# Designing an antibody Fv against an anti-sigma factor

The target is an anti-sigma factor from Actinomycetes, possibly a single domain of it: MSVRLPAVSAYLSVLRTATAGLAARLDFTLDQIEDLRIAVDEACAMLLRHAVPGTDLLAEFELTGQEMTVRVEVNTLGVSSPNREDFAWMVLTALADDVDATSEHADHMAIVLRKRRSTARPA

The starting Fv, numbered sequentially along each chain: VH: QVQLQQSGPRLVRPSQTLSLTCAISGDSINVLFGQWSWIRQSPSRGLEWLGRTSYDYRFYNEYAVSVKSRITVNPDTSRNQFTLQLNSVTPEDTALYYCARDEGTLEHNTLFYWGQGTLVTVSS VL: QSALTQPASVSGSPGQSITISCTGTSSDVGGRGLVTWYQQHPDKAPKVLLYYVKLRASGVSSRFSGSKSGNTASLTISGLQAEDQADYHCSSLTSSGSFVFGGGTKLTVL

Predicted starting complex, target first:
Amino acid sequence: MSVRLPAVSAYLSVLRTATAGLAARLDFTLDQIEDLRIAVDEACAMLLRHAVPGTDLLAEFELTGQEMTVRVEVNTLGVSSPNREDFAWMVLTALADDVDATSEHADHMAIVLRKRRSTARPA
Amino acid sequence: QVQLQQSGPRLVRPSQTLSLTCAISGDSINVLFGQWSWIRQSPSRGLEWLGRTSYDYRFYNEYAVSVKSRITVNPDTSRNQFTLQLNSVTPEDTALYYCARDEGTLEHNTLFYWGQGTLVTVSS
Amino acid sequence: QSALTQPASVSGSPGQSITISCTGTSSDVGGRGLVTWYQQHPDKAPKVLLYYVKLRASGVSSRFSGSKSGNTASLTISGLQAEDQADYHCSSLTSSGSFVFGGGTKLTVL
């Protein structure tokens, strides 16, 4: 599933809702849903700091078995990597199981988050 | 690292305006989604958030209901600082005043960086 | 005008565990407001201990943990040490965008 929104903070609530709804379909715990929602929010905030005004944010959601992948990306001006020393990056690594930053070219930045459903209890 | 340095008078007379300044280093006041708050602490009220100025392509201000009619928070990009003005003070406004930087998104606020504090006394 | 309710004081002996509660409403702690816990030693500014209910700030011991259920957040300190003696404050964002604190809890280590 893909969602394309203007790259401004006003539309982040749409992604929060989509993230929570999709994670609930995978029987994520309430804590995991909240963790992933916070991580998506922080990732988008990181990207928006570099987004070219008047362009879009693209979010892609992939649900595979017990894992949810969220990819968010923006167009930038010469920034292709996030600052891994930022508070937001520390939040991402604390709340998601995997975090990666990628770019297709020098004027593009994407963050990929992965969260796996907890199976610790009776599974 | 963000650092916050406070300045301003420590004694203010009743009915006057309390004015404090918070100078920012290590980041710009107009960083996108930057949020900059004033908090006070007294024995009778504990910690009390007073208000903030936030940057999202322009500055937006939010104030606590208890002081909304008397407070102004002013960002100053040229000096990289923000000020508190609290009008018509009474002895009940005597407190230790802090500036702070909020971290996280607009829905998730955590005050990681605090100024050194300024004890302001309101008395005759 | 503390919007969040904390016990005024809590005490424990070294090595014990204690829990400090922070109770709000469905408009803050019970809603989308994520709780922050601050530790404050005398004559110092508050320091973030836990944020987003359960995440530890850099350098904070794993003896500190947080949780939330309904309208109540909890800070648990295991293996109490003398240095844990301090004031503890909780905070939350409200649905109206205000930021509110609890009344504070004085922890005494006996």

Every structure and binding effect described here is computed rather than measured.

## Round 1: heavy-chain F33D/H108I

Heavy-chain Phe33, in CDR-H1, rests against target Ser9, Ala45 and Leu48, while His108, in CDR-H3, grazes target Ile38 and Asp41. The variant ranks far lower than the starting design, which remains the current lead. No reliable binding pose emerges. A carboxylate probably suits the largely nonpolar patch poorly, although H108I may contribute.

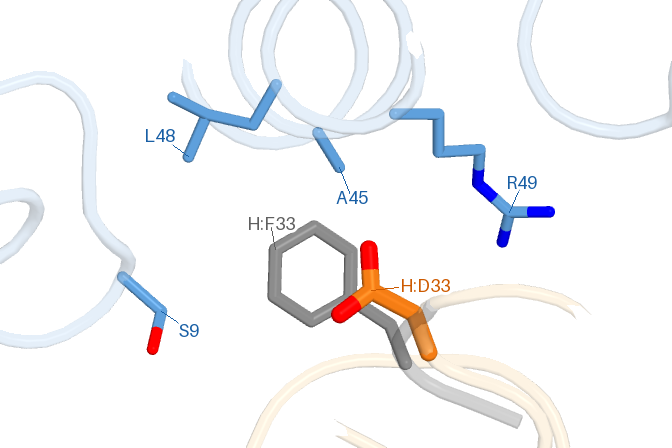
Heavy-chain F33D is overlaid on the lead's pose near target Ser9, Ala45, Leu48 and Arg49, with the old side chain gray, the new one orange and target residues blue. Here and below, any dashes link polar atoms that lie close in one sampled model; the text counts only contacts that most of the models share.

## Round 2: heavy-chain F33M/E103V/T105S

Phe33 changes alongside two CDR-H3 residues: Glu103, which touches target Phe87, and Thr105, which lies against target Asp41 and Glu42. The modelled interaction gets weaker, so the lead stands.

Heavy-chain Met33 and Val103 keep their predecessors' partners, and Ser105 hydrogen-bonds to target Asp41 and, through backbone, to Glu42. Heavy-chain His108 also bonds to target Asp41, and heavy-chain Tyr57 meets target Pro53. These contacts do not explain the decline, though flexible methionine may fit less snugly than a ring.

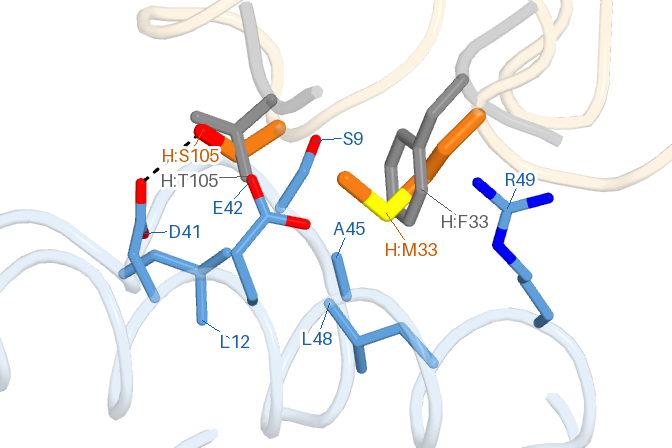
Heavy-chain F33M/T105S is shown with target Ser9, Asp41, Glu42, Ala45 and Leu48.

## Round 3: heavy-chain F33H, light-chain L55V

Heavy-chain Phe33 covers the patch around target Ala45, and light-chain Leu55, in CDR-L2, contacts target Ala94 and Leu95. The pair is predicted to be severely damaging and is dropped. The Fv cannot be placed with confidence. A more polar ring and a shorter side chain may each erode hydrophobic packing.

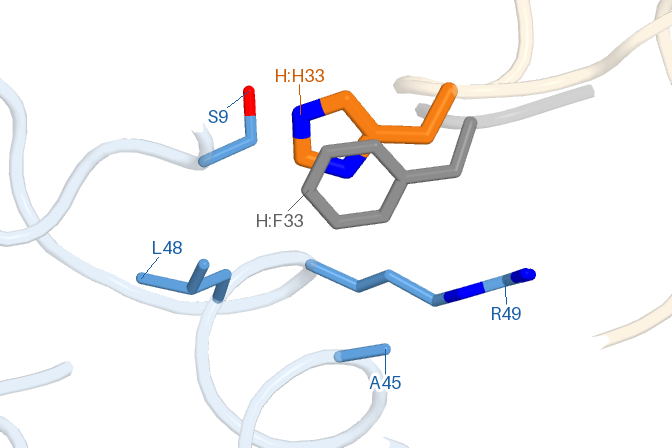
Heavy-chain F33H is overlaid on the lead's pose beside target Ser9, Ala45, Leu48 and Arg49.

## Round 4: heavy-chain L32D/F33Y/E103Q

In CDR-H1, Leu32 leans on target Leu48 and Arg49, next to the patch under heavy-chain Phe33; heavy-chain Glu103 meets target Phe87. This combination ranks far below the current lead, and its pose is uncertain. Adding a charge and a hydroxyl near target Leu48 could be costly, but no mutation is isolated.

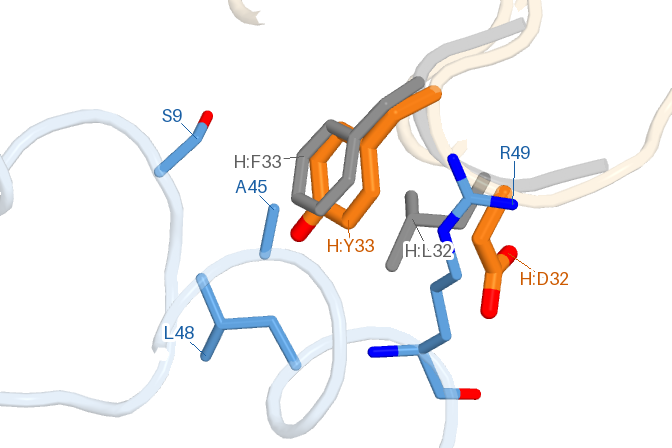
Heavy-chain L32D/F33Y is overlaid on the lead's pose with target Ser9, Ala45, Leu48 and Arg49.

## Round 5: heavy-chain D56L/G104W

Asp56, in CDR-H2, hydrogen-bonds to target Ser9, and Gly104, in CDR-H3, brushes target Glu42 and Phe87. The mutations are predicted to destabilize the complex greatly and are discarded. No dependable structure shows why, but leucine cannot supply that side-chain hydrogen bond, and tryptophan may not fit where glycine sits.

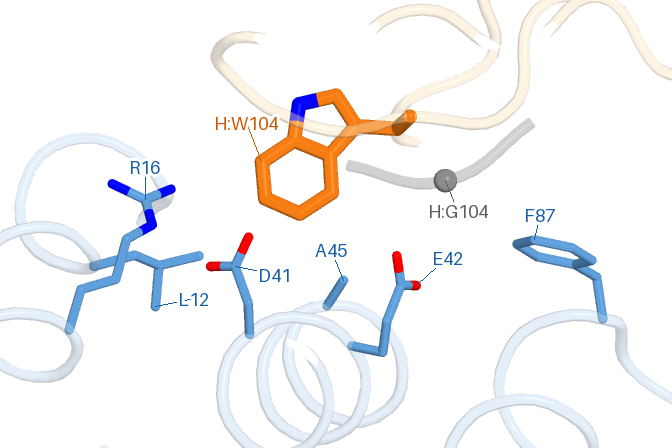
Heavy-chain G104W is overlaid on the lead's pose among target Asp41, Glu42, Ala45 and Phe87.

## Round 6: heavy-chain F33G, light-chain Y52E

Light-chain Tyr52, in CDR-L2, contacts target Ile38 and Val91 and hydrogen-bonds to Glu42, while heavy-chain Phe33 lies over target Ala45. The variant is predicted to bind much more weakly, leaving the lead in place. Its binding mode is unresolved. Losing both rings, and putting a negative charge near target Glu42, are plausible causes.

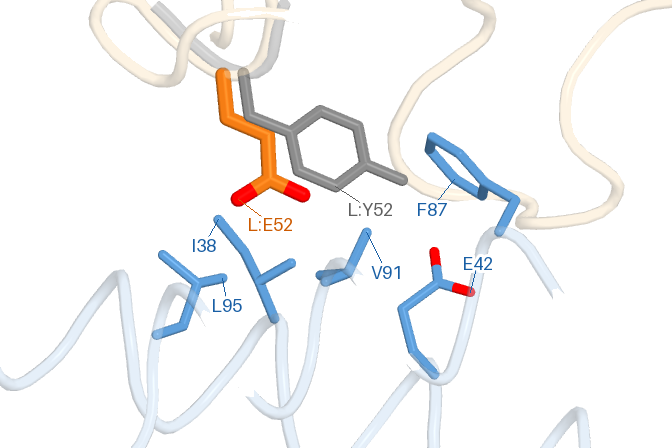
Light-chain Y52E is overlaid on the lead's pose near target Ile38, Glu42 and Val91.

## Round 7: heavy-chain D56P/E107S, light-chain L34T

Heavy-chain Asp56 bonds to target Ser9, CDR-H3 Glu107 forms a salt bridge with target Arg16, and CDR-L1 Leu34 touches target Ile38. The modelled interaction gets far weaker, and nothing is kept. Without a trustworthy pose, the cause could be the lost charge pair, reduced packing or proline straining CDR-H2.

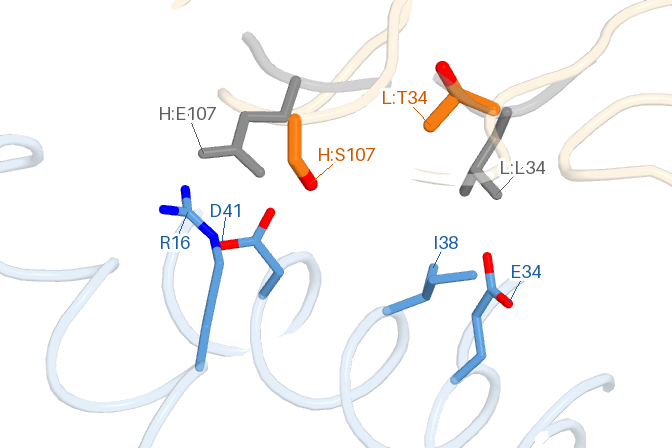
Heavy-chain E107S and light-chain L34T are overlaid on the lead's pose with target Arg16, Glu34, Ile38 and Asp41.

## Round 8: heavy-chain F33M/D56N

Both original residues engage target Ser9, Phe33 by packing and Asp56 by a hydrogen bond. The variant ranks far lower than the lead and finds no convincing pose. Because F33M accompanies a milder decline in round 2, the aspartate may matter, although that round's other mutations cloud the comparison.

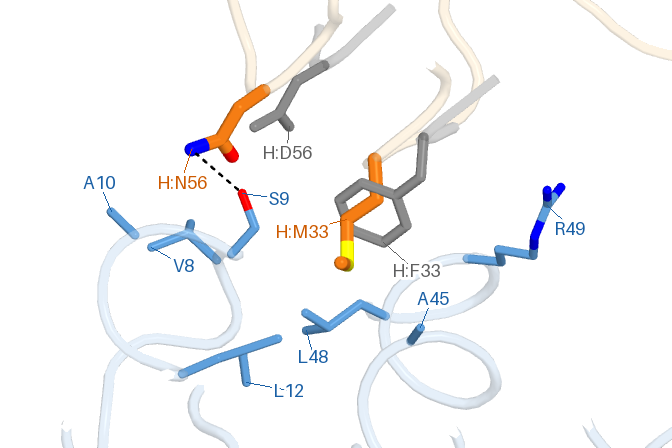
Heavy-chain F33M/D56N is shown with target Ser9, Ala45, Leu48 and Arg49.

## Round 9: heavy-chain L32E/H108K, light-chain Y52N

Heavy-chain Leu32 contacts target Leu48 and Arg49, heavy-chain His108 skims target Ile38 and Asp41, and light-chain Tyr52 engages target Ile38, Glu42 and Val91. Replacing them is predicted to be highly damaging, so the starting design still leads. The new contacts are uncertain, but the loss of nonpolar surface on both chains is a reasonable suspect.

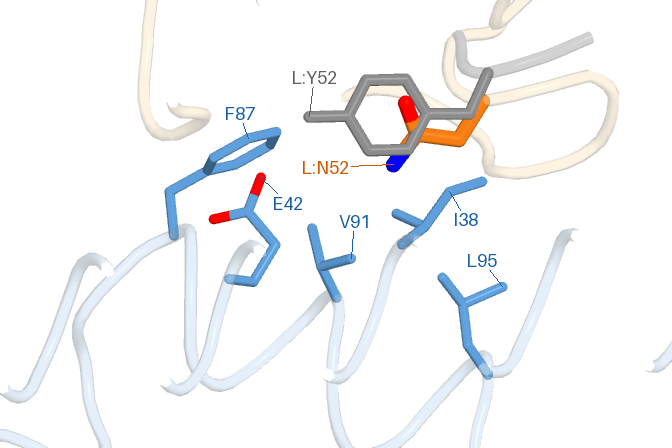
Light-chain Y52N is shown with target Ile38, Glu42 and Val91.

## Round 10: heavy-chain N109S, light-chain K54N

Heavy-chain Asn109, in CDR-H3, has no consistent target partner, whereas light-chain Lys54, in CDR-L2, forms a salt bridge with target Asp35. The variant ranks higher and becomes the current lead.

Light-chain Asn54 gives up the salt bridge for a hydrogen bond to target Arg121, and heavy-chain Ser109 still makes no lasting contact. The gain might come from that exchange or from an indirect effect of serine on the loop.

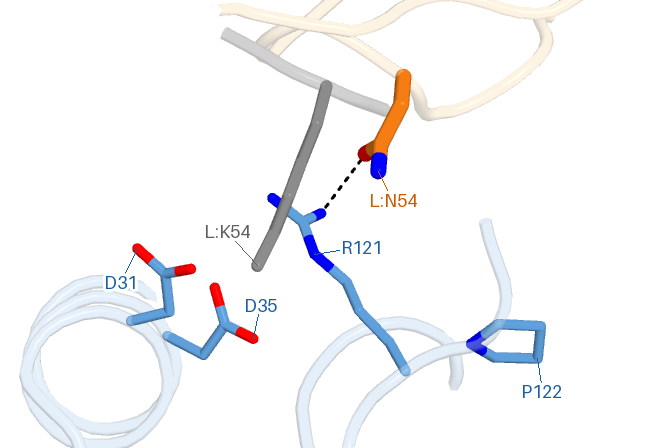
Light-chain K54N is shown with target Asp31, Asp35, Arg121 and Pro122.

## Round 11: heavy-chain H108N, light-chain N54Y

In the current lead, heavy-chain His108 sits against target Ile38, and light-chain Asn54 bonds to target Arg121. The mutations are predicted to stabilize the complex, and both are carried forward.

Heavy-chain Asn108 retains target Ile38 and hydrogen-bonds to Asp41. Light-chain Tyr54 bonds to target Asp35 while lying against Arg121. Elsewhere, heavy-chain Thr105 gains a backbone hydrogen bond with target Glu42, and light-chain Arg32 a salt bridge with target Glu34. Better pairing along this acidic helix probably helps.

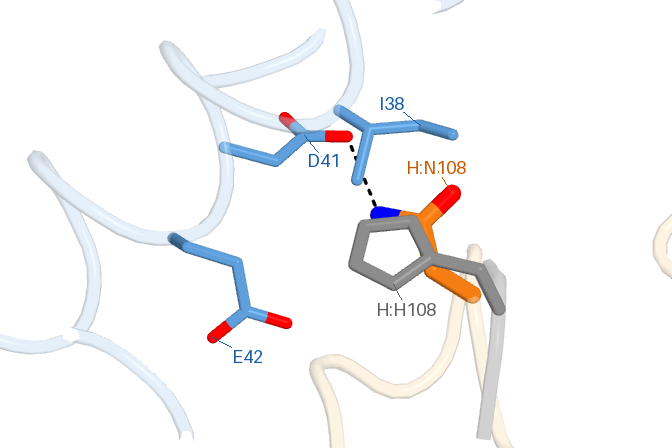
Heavy-chain H108N is shown with target Ile38, Asp41 and Glu42.

## Round 12: heavy-chain E103W/T105M/F112M

Within CDR-H3, Glu103 and Phe112 both touch target Phe87, and Thr105 sits on target Asp41 and Glu42. Predicted binding is much weaker, and the round 11 lead stays.

Heavy-chain Trp103 and Met112 still meet target Phe87, and the tryptophan also reaches Ala88. Heavy-chain Met105 contacts target Asp41 and Ala45 but loses the bond to Glu42. In CDR-H1, Leu32 gains target Leu48, while Phe33 loses target Arg49. The added bulk may shift the interface out of its preferred fit.

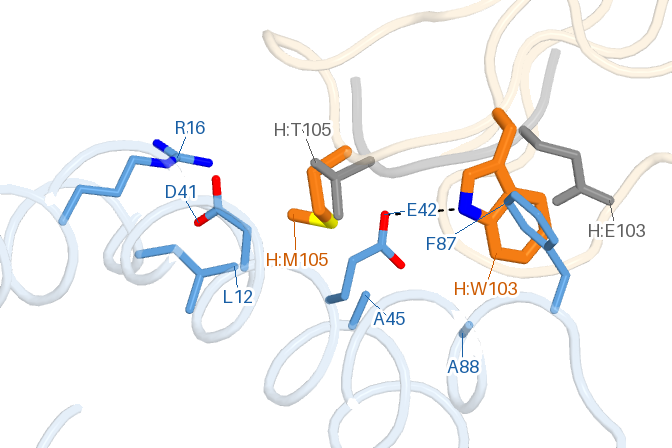
Heavy-chain E103W/T105M is shown with target Asp41, Glu42, Ala45, Phe87 and Ala88.

## Round 13: light-chain R32Y/Y54K

Arg32, in CDR-L1, pairs with target Glu34 but lies near the like-charged target Arg37. Light-chain Tyr54 contacts target Asp35 and Arg121. The variant ranks lower and is set aside.

Light-chain Tyr32 only grazes target Arg37, while light-chain Lys54 restores the salt bridge to target Asp35. Light-chain Tyr52 gains a hydrogen bond to target Glu42, heavy-chain Thr105 switches its bond from target Glu42 to Asp41, and heavy-chain Asn108 leaves target Ile38. The losses, including the bridge to target Glu34, may outweigh the gains.

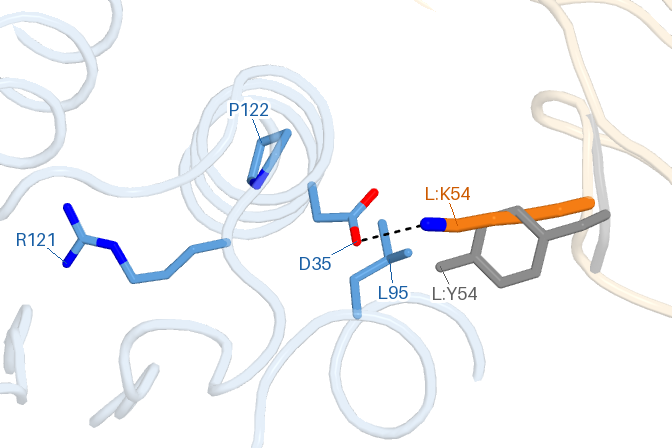
Light-chain Y54K is shown with target Asp35, Leu95, Arg121 and Pro122.

## Round 14: heavy-chain N108Y/F112Y, light-chain Y54K

Heavy-chain Asn108 engages target Ile38 and Asp41, heavy-chain Phe112 touches target Phe87, and light-chain Tyr54 meets target Asp35 and Arg121. This variant is predicted to bind more tightly and takes the lead.

Heavy-chain Tyr108 spans target Arg16, Ile38 and Asp41, heavy-chain Tyr112 stays on target Phe87, and light-chain Lys54 forms a salt bridge with target Asp35. Heavy-chain Thr105 again switches its bond to target Asp41, and light-chain Arg32 loses target Glu34. Round 13 shares these shifts and Y54K, so the broader packing of Tyr108 is a plausible, though unisolated, source of the gain.

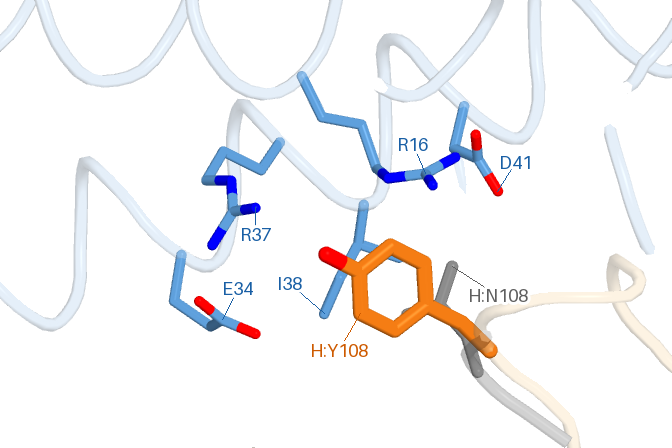
Heavy-chain N108Y is shown with target Arg16, Ile38 and Asp41.

## What the predictions favor

The round 14 design is the best overall, ranking far above the start with a confidently modelled interface. It carries heavy-chain H108Y/N109S/F112Y, and its light chain is back to the original.

Its sequence: VH: QVQLQQSGPRLVRPSQTLSLTCAISGDSINVLFGQWSWIRQSPSRGLEWLGRTSYDYRFYNEYAVSVKSRITVNPDTSRNQFTLQLNSVTPEDTALYYCARDEGTLEYSTLYYWGQGTLVTVSS VL: QSALTQPASVSGSPGQSITISCTGTSSDVGGRGLVTWYQQHPDKAPKVLLYYVKLRASGVSSRFSGSKSGNTASLTISGLQAEDQADYHCSSLTSSGSFVFGGGTKLTVL

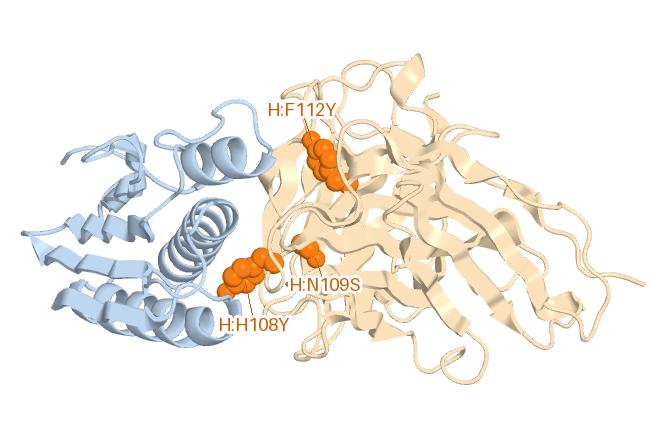
The final complex shows the target in pale blue, the Fv in pale orange and side chains that differ from the start as orange spheres.

The predictions favor keeping hydrophobic heavy-chain Leu32 and Phe33 against the target helix around Ala45, Leu48 and Arg49. They also favor aromatic rings on target Ile38 (heavy-chain Tyr108, light-chain Tyr52) and Phe87 (heavy-chain Tyr112, light-chain Tyr51), with light-chain Leu55 covering target Ala94 and Leu95.

The preferred polar contacts come from acidic heavy-chain Asp56 and Glu107, facing target Ser9 and Arg16 respectively, and compact heavy-chain Thr105 beside target Asp41. Light-chain position 54 looks adaptable, since lysine, asparagine and tyrosine each appear in an improved design.

The models disfavor polar replacements for the hydrophobic contacts, removal of those acidic residues, and extra bulk at heavy-chain positions 103 to 105. Every variant lacking heavy-chain Phe33 ranks lower. Because mutations always come in combination, however, each single-position preference remains an inference.